# Mutations in a minibinder against a Prosopis alba TIR-like protein

A tryptophan on a β-strand is the landmark of this site on the toll/interleukin-1 receptor-like protein of Prosopis alba. Both a strand and a helix of an 82-residue minibinder lie against it. All structures and binding changes described here are computed predictions, not laboratory measurements.

Target sequence: MALARPDTGAPGPSSPSTSPKYDVFLSFRGEDVRYGFAAHLCSALDRQGIYTFRDDEHLERGELISDQLRQAIVQSEIAIVVLTENYFSSRWCLEELVTIVDSRDDRGQIVVPVFYGIDPSDVRHQRRSIAAAFEEHEARCSVDTIRRWREASTKISYLRGWVAEIVG

Starting binder: EREYSIYTGGDIYYYRPEDEEDMIENLVDYARLLKLARRLMEDEGKTLEEVREILREKAPGFSDEFLSILFDDLEYRLEKQR

The tryptophan is target W162, surrounded by binder Y15 and P17 from strand 2 and M23, N26, L27 and Y30 from helix 1. Helix 1 also covers target F37, L41 and V112 and forms salt bridges to target D23 and E77. Helix 3 reaches target R104 to I110.

Below, target residues are labelled as such, and all others are the binder's. Each variant is made from, and compared with, the best design so far, called the parent sequence.

## D11E and Y13I

The D11E/Y13I variant is predicted to bind the target about as well as the starting design. Loop residue D11 only grazes target R160, and glutamate makes no lasting contact. On strand 2, isoleucine stays as loosely associated with target R160 and G161 as tyrosine was. Little seems to be at stake in these marginal contacts, and neither mutation is kept.

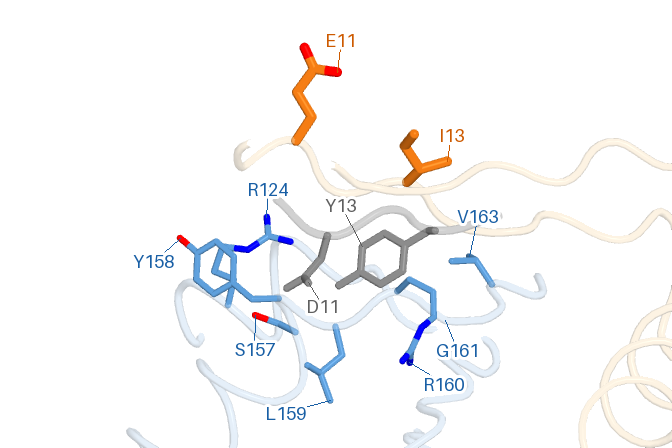
Y13I and D11E, with old side chains in gray, new ones in orange and target residues, including R160, G161 and V163, in blue. The close-ups each come from a single predicted structure, whose polar contacts are dashed; the text counts only contacts that most of the models share.

## R16M and L74V

With R16M and L74V, the modelled association with the target seems to hold. Methionine on strand 2 gives up the salt bridge from R16 to target E165, and valine in helix 3 loses a faint contact with target I110. The bridge may be dispensable, or offset by a new contact between F66 and target W162. The parent sequence stands.

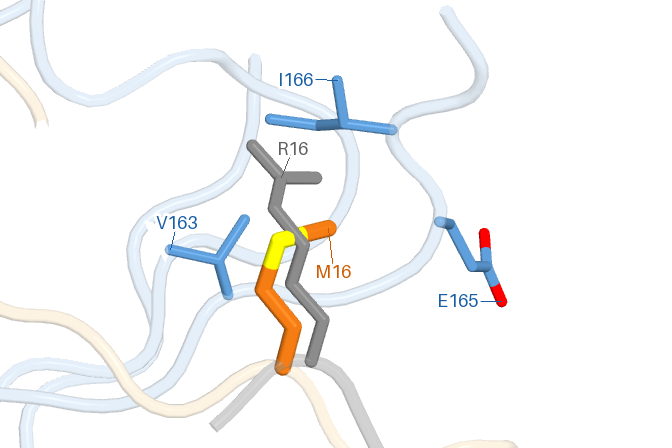
R16M beside target V163, E165 and I166.

## D11W and R38Y

Relative to the parent sequence, D11W/R38Y probably binds the same, by prediction. W11 gains a backbone hydrogen bond to target G161. In helix 1, tyrosine lies against target E77 and I110 but cannot replace arginine's salt bridge to that glutamate. Gain and loss may cancel, and the pair is not carried forward.

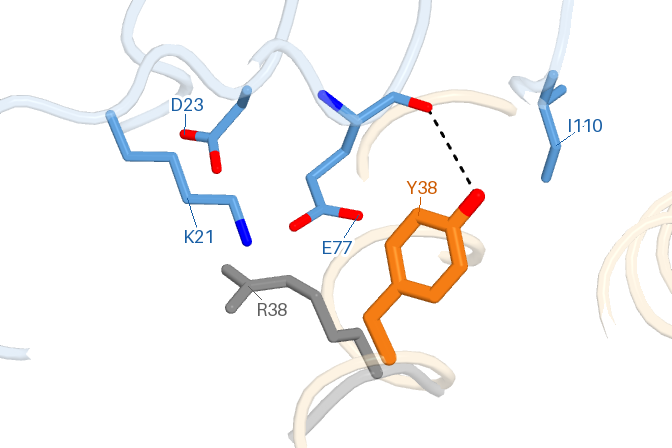
R38Y with target K21, D23, E77 and I110.

## R2K

The R2K change is computed to be neutral for binding. Neither side chain at this loop position keeps steady contact with the target, and the charge is conserved. R2 stays.

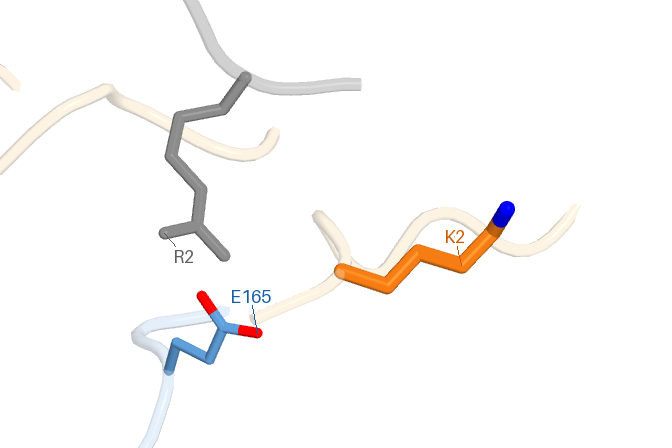
R2K and target E165, with the old binder superimposed on the new pose.

## Y15I

Predicted binding affinity following Y15I turns out higher. Tyrosine on strand 2 rests on target W162 and shares a backbone hydrogen bond with target V163. Isoleucine preserves these interactions and adds a backbone bond to target G161. Branching at the β-carbon favors extended conformations, so isoleucine plausibly helps the binder strand pair with the target strand. Elsewhere, R32 meets target Q48 and F66 meets target W162. Y15I enters the parent sequence.

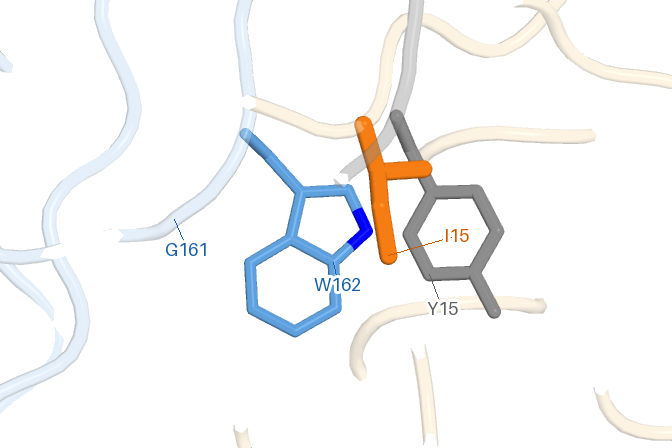
Y15I beside target G161 and W162.

## Y13R and E18T

Modelled binding by the Y13R/E18T variant surpasses that of the parent sequence. In that parent, Y13 leans on target R160 and hydrogen-bonds to it. R13 instead bonds through its backbone to target G161, which may extend the strand pairing. R32 also reaches target I50 and Y76 gains a hydrogen bond to target R104, while Y14 loses contact with target F115 and S157.

Loop position 18 has no steady target contact before or after. Y13R is thus the likelier contributor, but this variant does not separate the mutations. Both are carried forward.

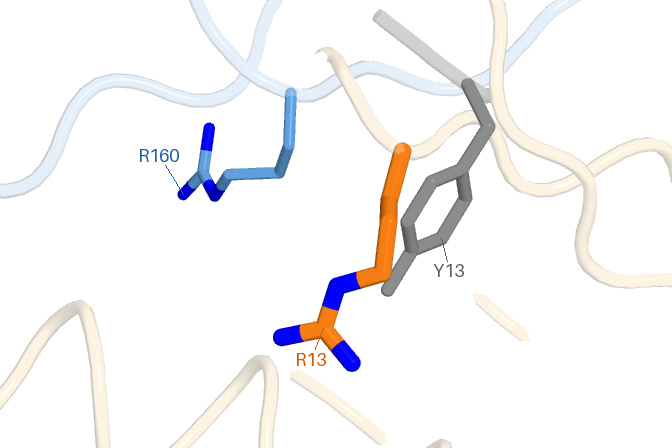
Y13R beside target R160.

## Q81N

The Q81N variant is expected to bind the target about as well as the parent sequence. Near the end of helix 3, glutamine brushes target R107, whereas asparagine hydrogen-bonds to its backbone. Such a peripheral bond may gain little over a bond to water. Q81 is retained.

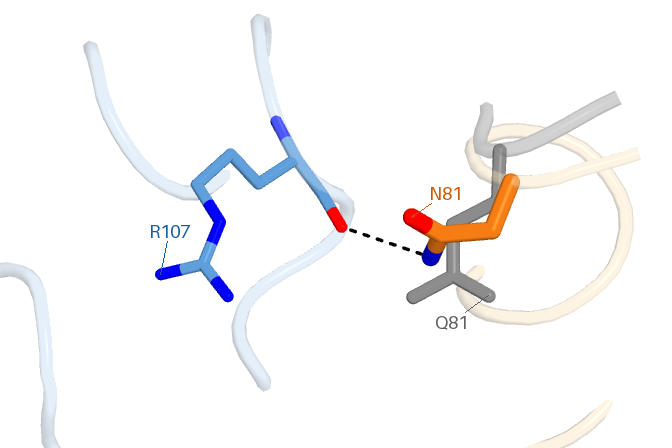
Q81N beside target R107.

## E20D and Y30F

With E20D and Y30F, both in helix 1, the predicted association seems to deteriorate. D20 still touches target F37 and hydrogen-bonds to target Y116, and F30 still covers target V112 and W162, so the local contacts do not explain the result. Farther away, the R13 backbone bond to target G161 and the D73 salt bridge to target R160 disappear. Neither mutation is kept.

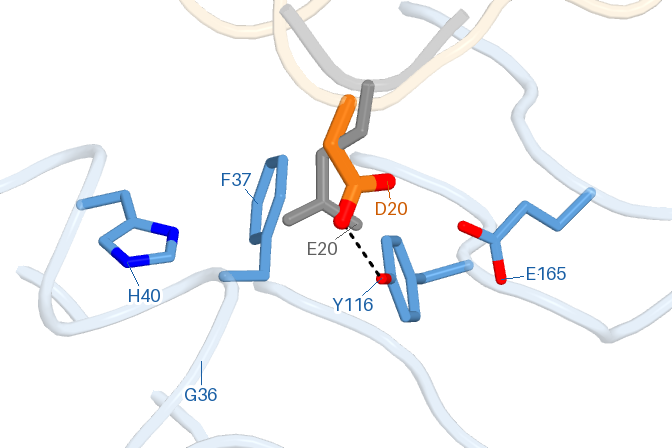
E20D among target residues including F37, H40 and Y116.

## I15A and Y30F

Relative to the parent sequence, I15A/Y30F probably binds worse, as modelled. F30 again keeps the contacts of tyrosine. Alanine, however, loses both the packing of I15 against target W162 and its backbone bonds to target G161 and V163, and neighbors I12, R13 and Y14 lose contacts too. A small, helix-favoring residue may fail to anchor the strand, although Y30F could share the blame. The variant is set aside.

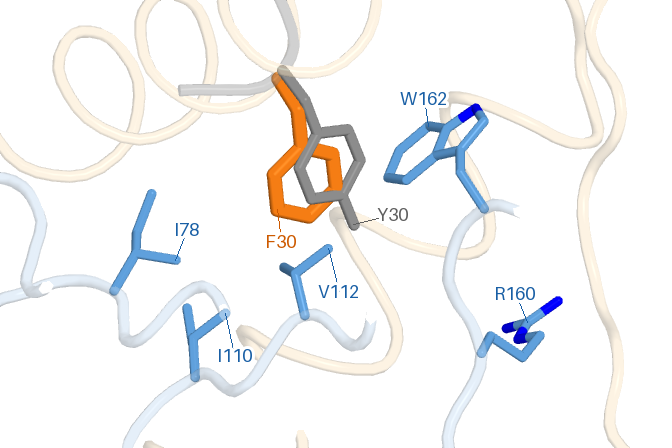
Y30F among target residues including I110, V112 and W162.

## V28I and K35E

The V28I/K35E change is predicted to hurt binding severely. In helix 1, K35 forms a salt bridge with target D23 and a hydrogen bond to the backbone of target G49. Glutamate forfeits these and puts a negative charge beside the aspartate. The larger I28 still touches target A44 and Q48 but no longer L45. The binder shifts, and strand 2 loses contacts. Repulsion is a likely cause, perhaps compounded by crowding at position 28. Both mutations are dropped.

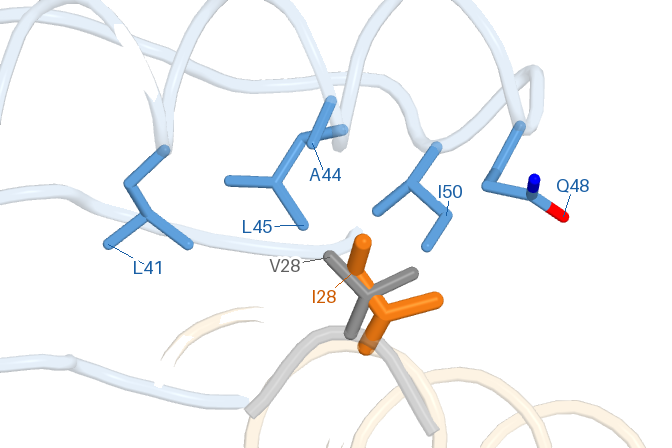
V28I with target L41, A44, L45, Q48 and I50.

## Y30W

Computed binding affinity following Y30W turns out much lower. Tyrosine spans target V112 and W162, whereas tryptophan retains only the latter. Along the same helix, M23 leaves target V114 and N26 loses its hydrogen bond to target W162. The indole is probably too bulky to let helix 1 seat properly on this hydrophobic patch. Y30 stays.

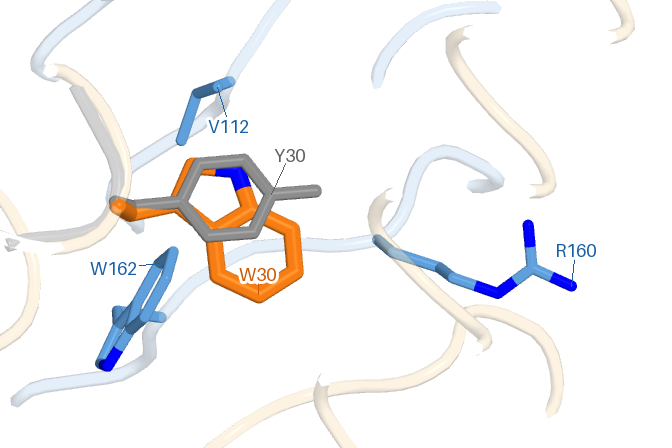
Y30W with target V112, R160 and W162.

## I24V and K35E

Predicted binding by the I24V/K35E variant trails that of the parent sequence. In helix 1, valine preserves the contacts of I24 with target F37, H40 and L41. E35 again trades a salt bridge for a like charge near target D23, and strand 2 again loses contacts. The recurrence points to charge reversal as a cause, though K35E is not tested alone. Neither mutation is adopted.

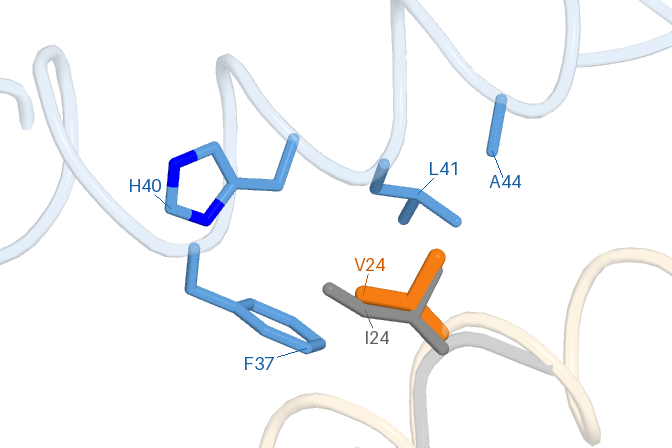
I24V with target F37, H40, L41 and A44.

## I12L and K80L

The I12L/K80L variant is predicted to bind the target worse. On strand 2, L12 rests on target Y158 as isoleucine does. In helix 3, K80 hydrogen-bonds to the backbone of target D105 and lies along target R107 and G108. Leucine, shorter and without a side-chain donor, only skims this region. That loss may explain the decline, but I12L could also disturb the strand, since R13 loses its bond to target G161. The parent sequence is unchanged.

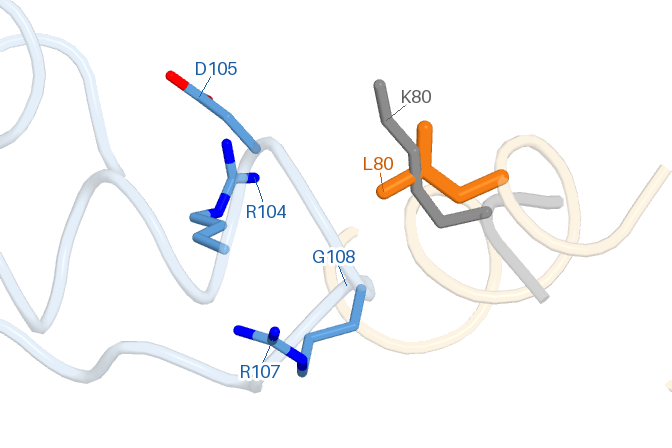
K80L with target R104, D105, R107 and G108.

## R13G

With R13G, the computed association seems to weaken. The backbone bond to target G161 gives way to glancing contact, and D73 loses its salt bridge to target R160. Glycine has the backbone groups needed for strand pairing, but its flexibility probably makes the extended shape harder to hold. R13 is retained.

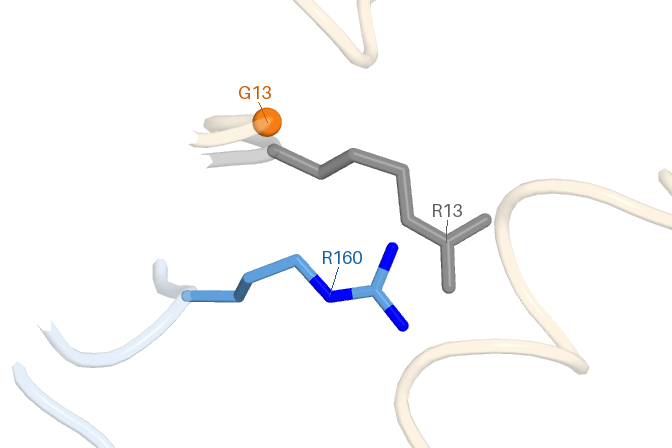
R13G beside target R160.

## I12V and E20Y

Relative to the parent sequence, I12V/E20Y is expected to bind worse. The shorter V12 no longer rests on target Y158. Y20 stays against target F37 but hydrogen-bonds to target H40 instead of Y116. I15 also loses its hold on target W162 and V163. Either mutation could be loosening the interface, and neither is kept.

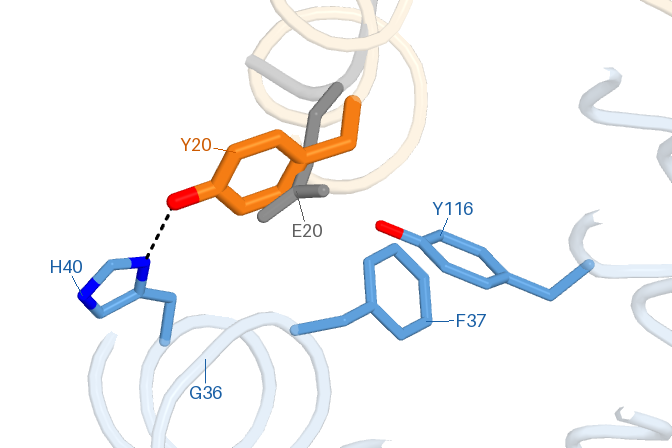
E20Y with target G36, F37, H40 and Y116.

## E20L

The E20L change hurts predicted binding. Leucine makes nonpolar contact with target F37, Y116 and V167 but cannot reproduce glutamate's hydrogen bond to the tyrosine. The binder shifts, and I12, R13 and Y14 lose contacts. That bond may help position the binder. The E20D/Y30F variant keeps it and still declines, so side-chain length may matter too. E20 stays.

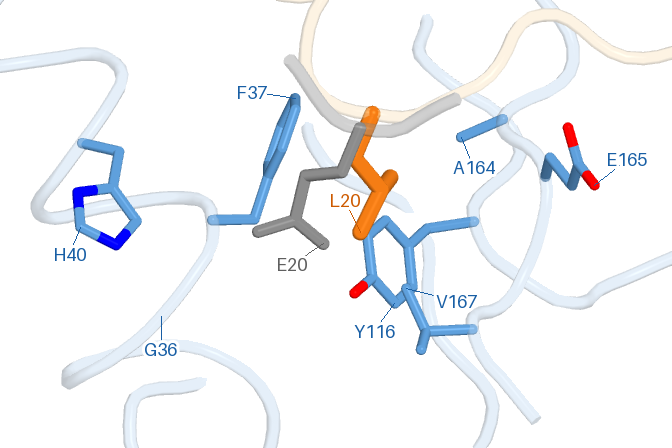
E20L among target residues including F37, Y116 and V167.

## The resulting sequence

The best design carries Y13R, Y15I and E18T. It is predicted to bind better than the starting binder, and its interface is modelled with confidence.

Final binder: EREYSIYTGGDIRYIRPTDEEDMIENLVDYARLLKLARRLMEDEGKTLEEVREILREKAPGFSDEFLSILFDDLEYRLEKQR

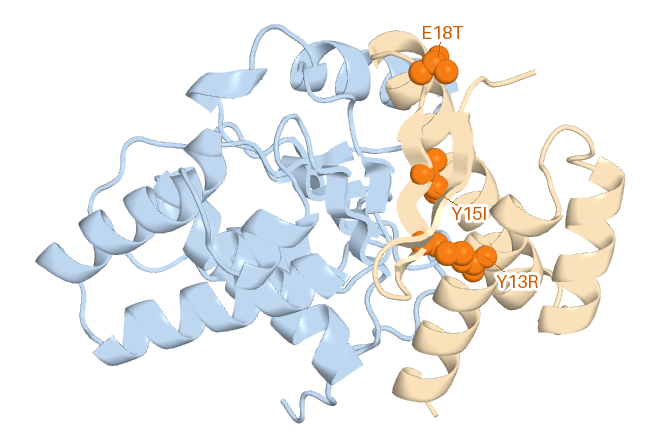
The final complex, with the target in pale blue, the binder in pale orange and side chains that differ from the start as orange spheres.

## What the predictions favor

The predictions favor a binder strand paired with target G161 to V163. Isoleucine at position 15, against target W162, is the clearest gain. Arginine suits position 13 better than glycine, and I12 and Y14 add packing against target Y158 and P120. The R13 backbone bond is lost in nearly every variant predicted to bind worse, which suggests that the pairing is sensitive even to distant mutations.

On helix 1, the favored face is hydrophobic and closely fitted: M23, I24, L27, V28 and L34, with tyrosine at position 30. Polar anchors flank it, with glutamate at 20 for target Y116 and lysine at 35 for target D23. On helix 3, the best design keeps an acid at 73 for target R160 and a long hydrogen-bond donor at 80 for the backbone of target D105.

The predictions argue directly against tryptophan at 30, glycine at 13 and leucine at 20. From paired mutations, and so less certainly, they also disfavor a negative charge at 35, alanine at 15 and leucine at 80.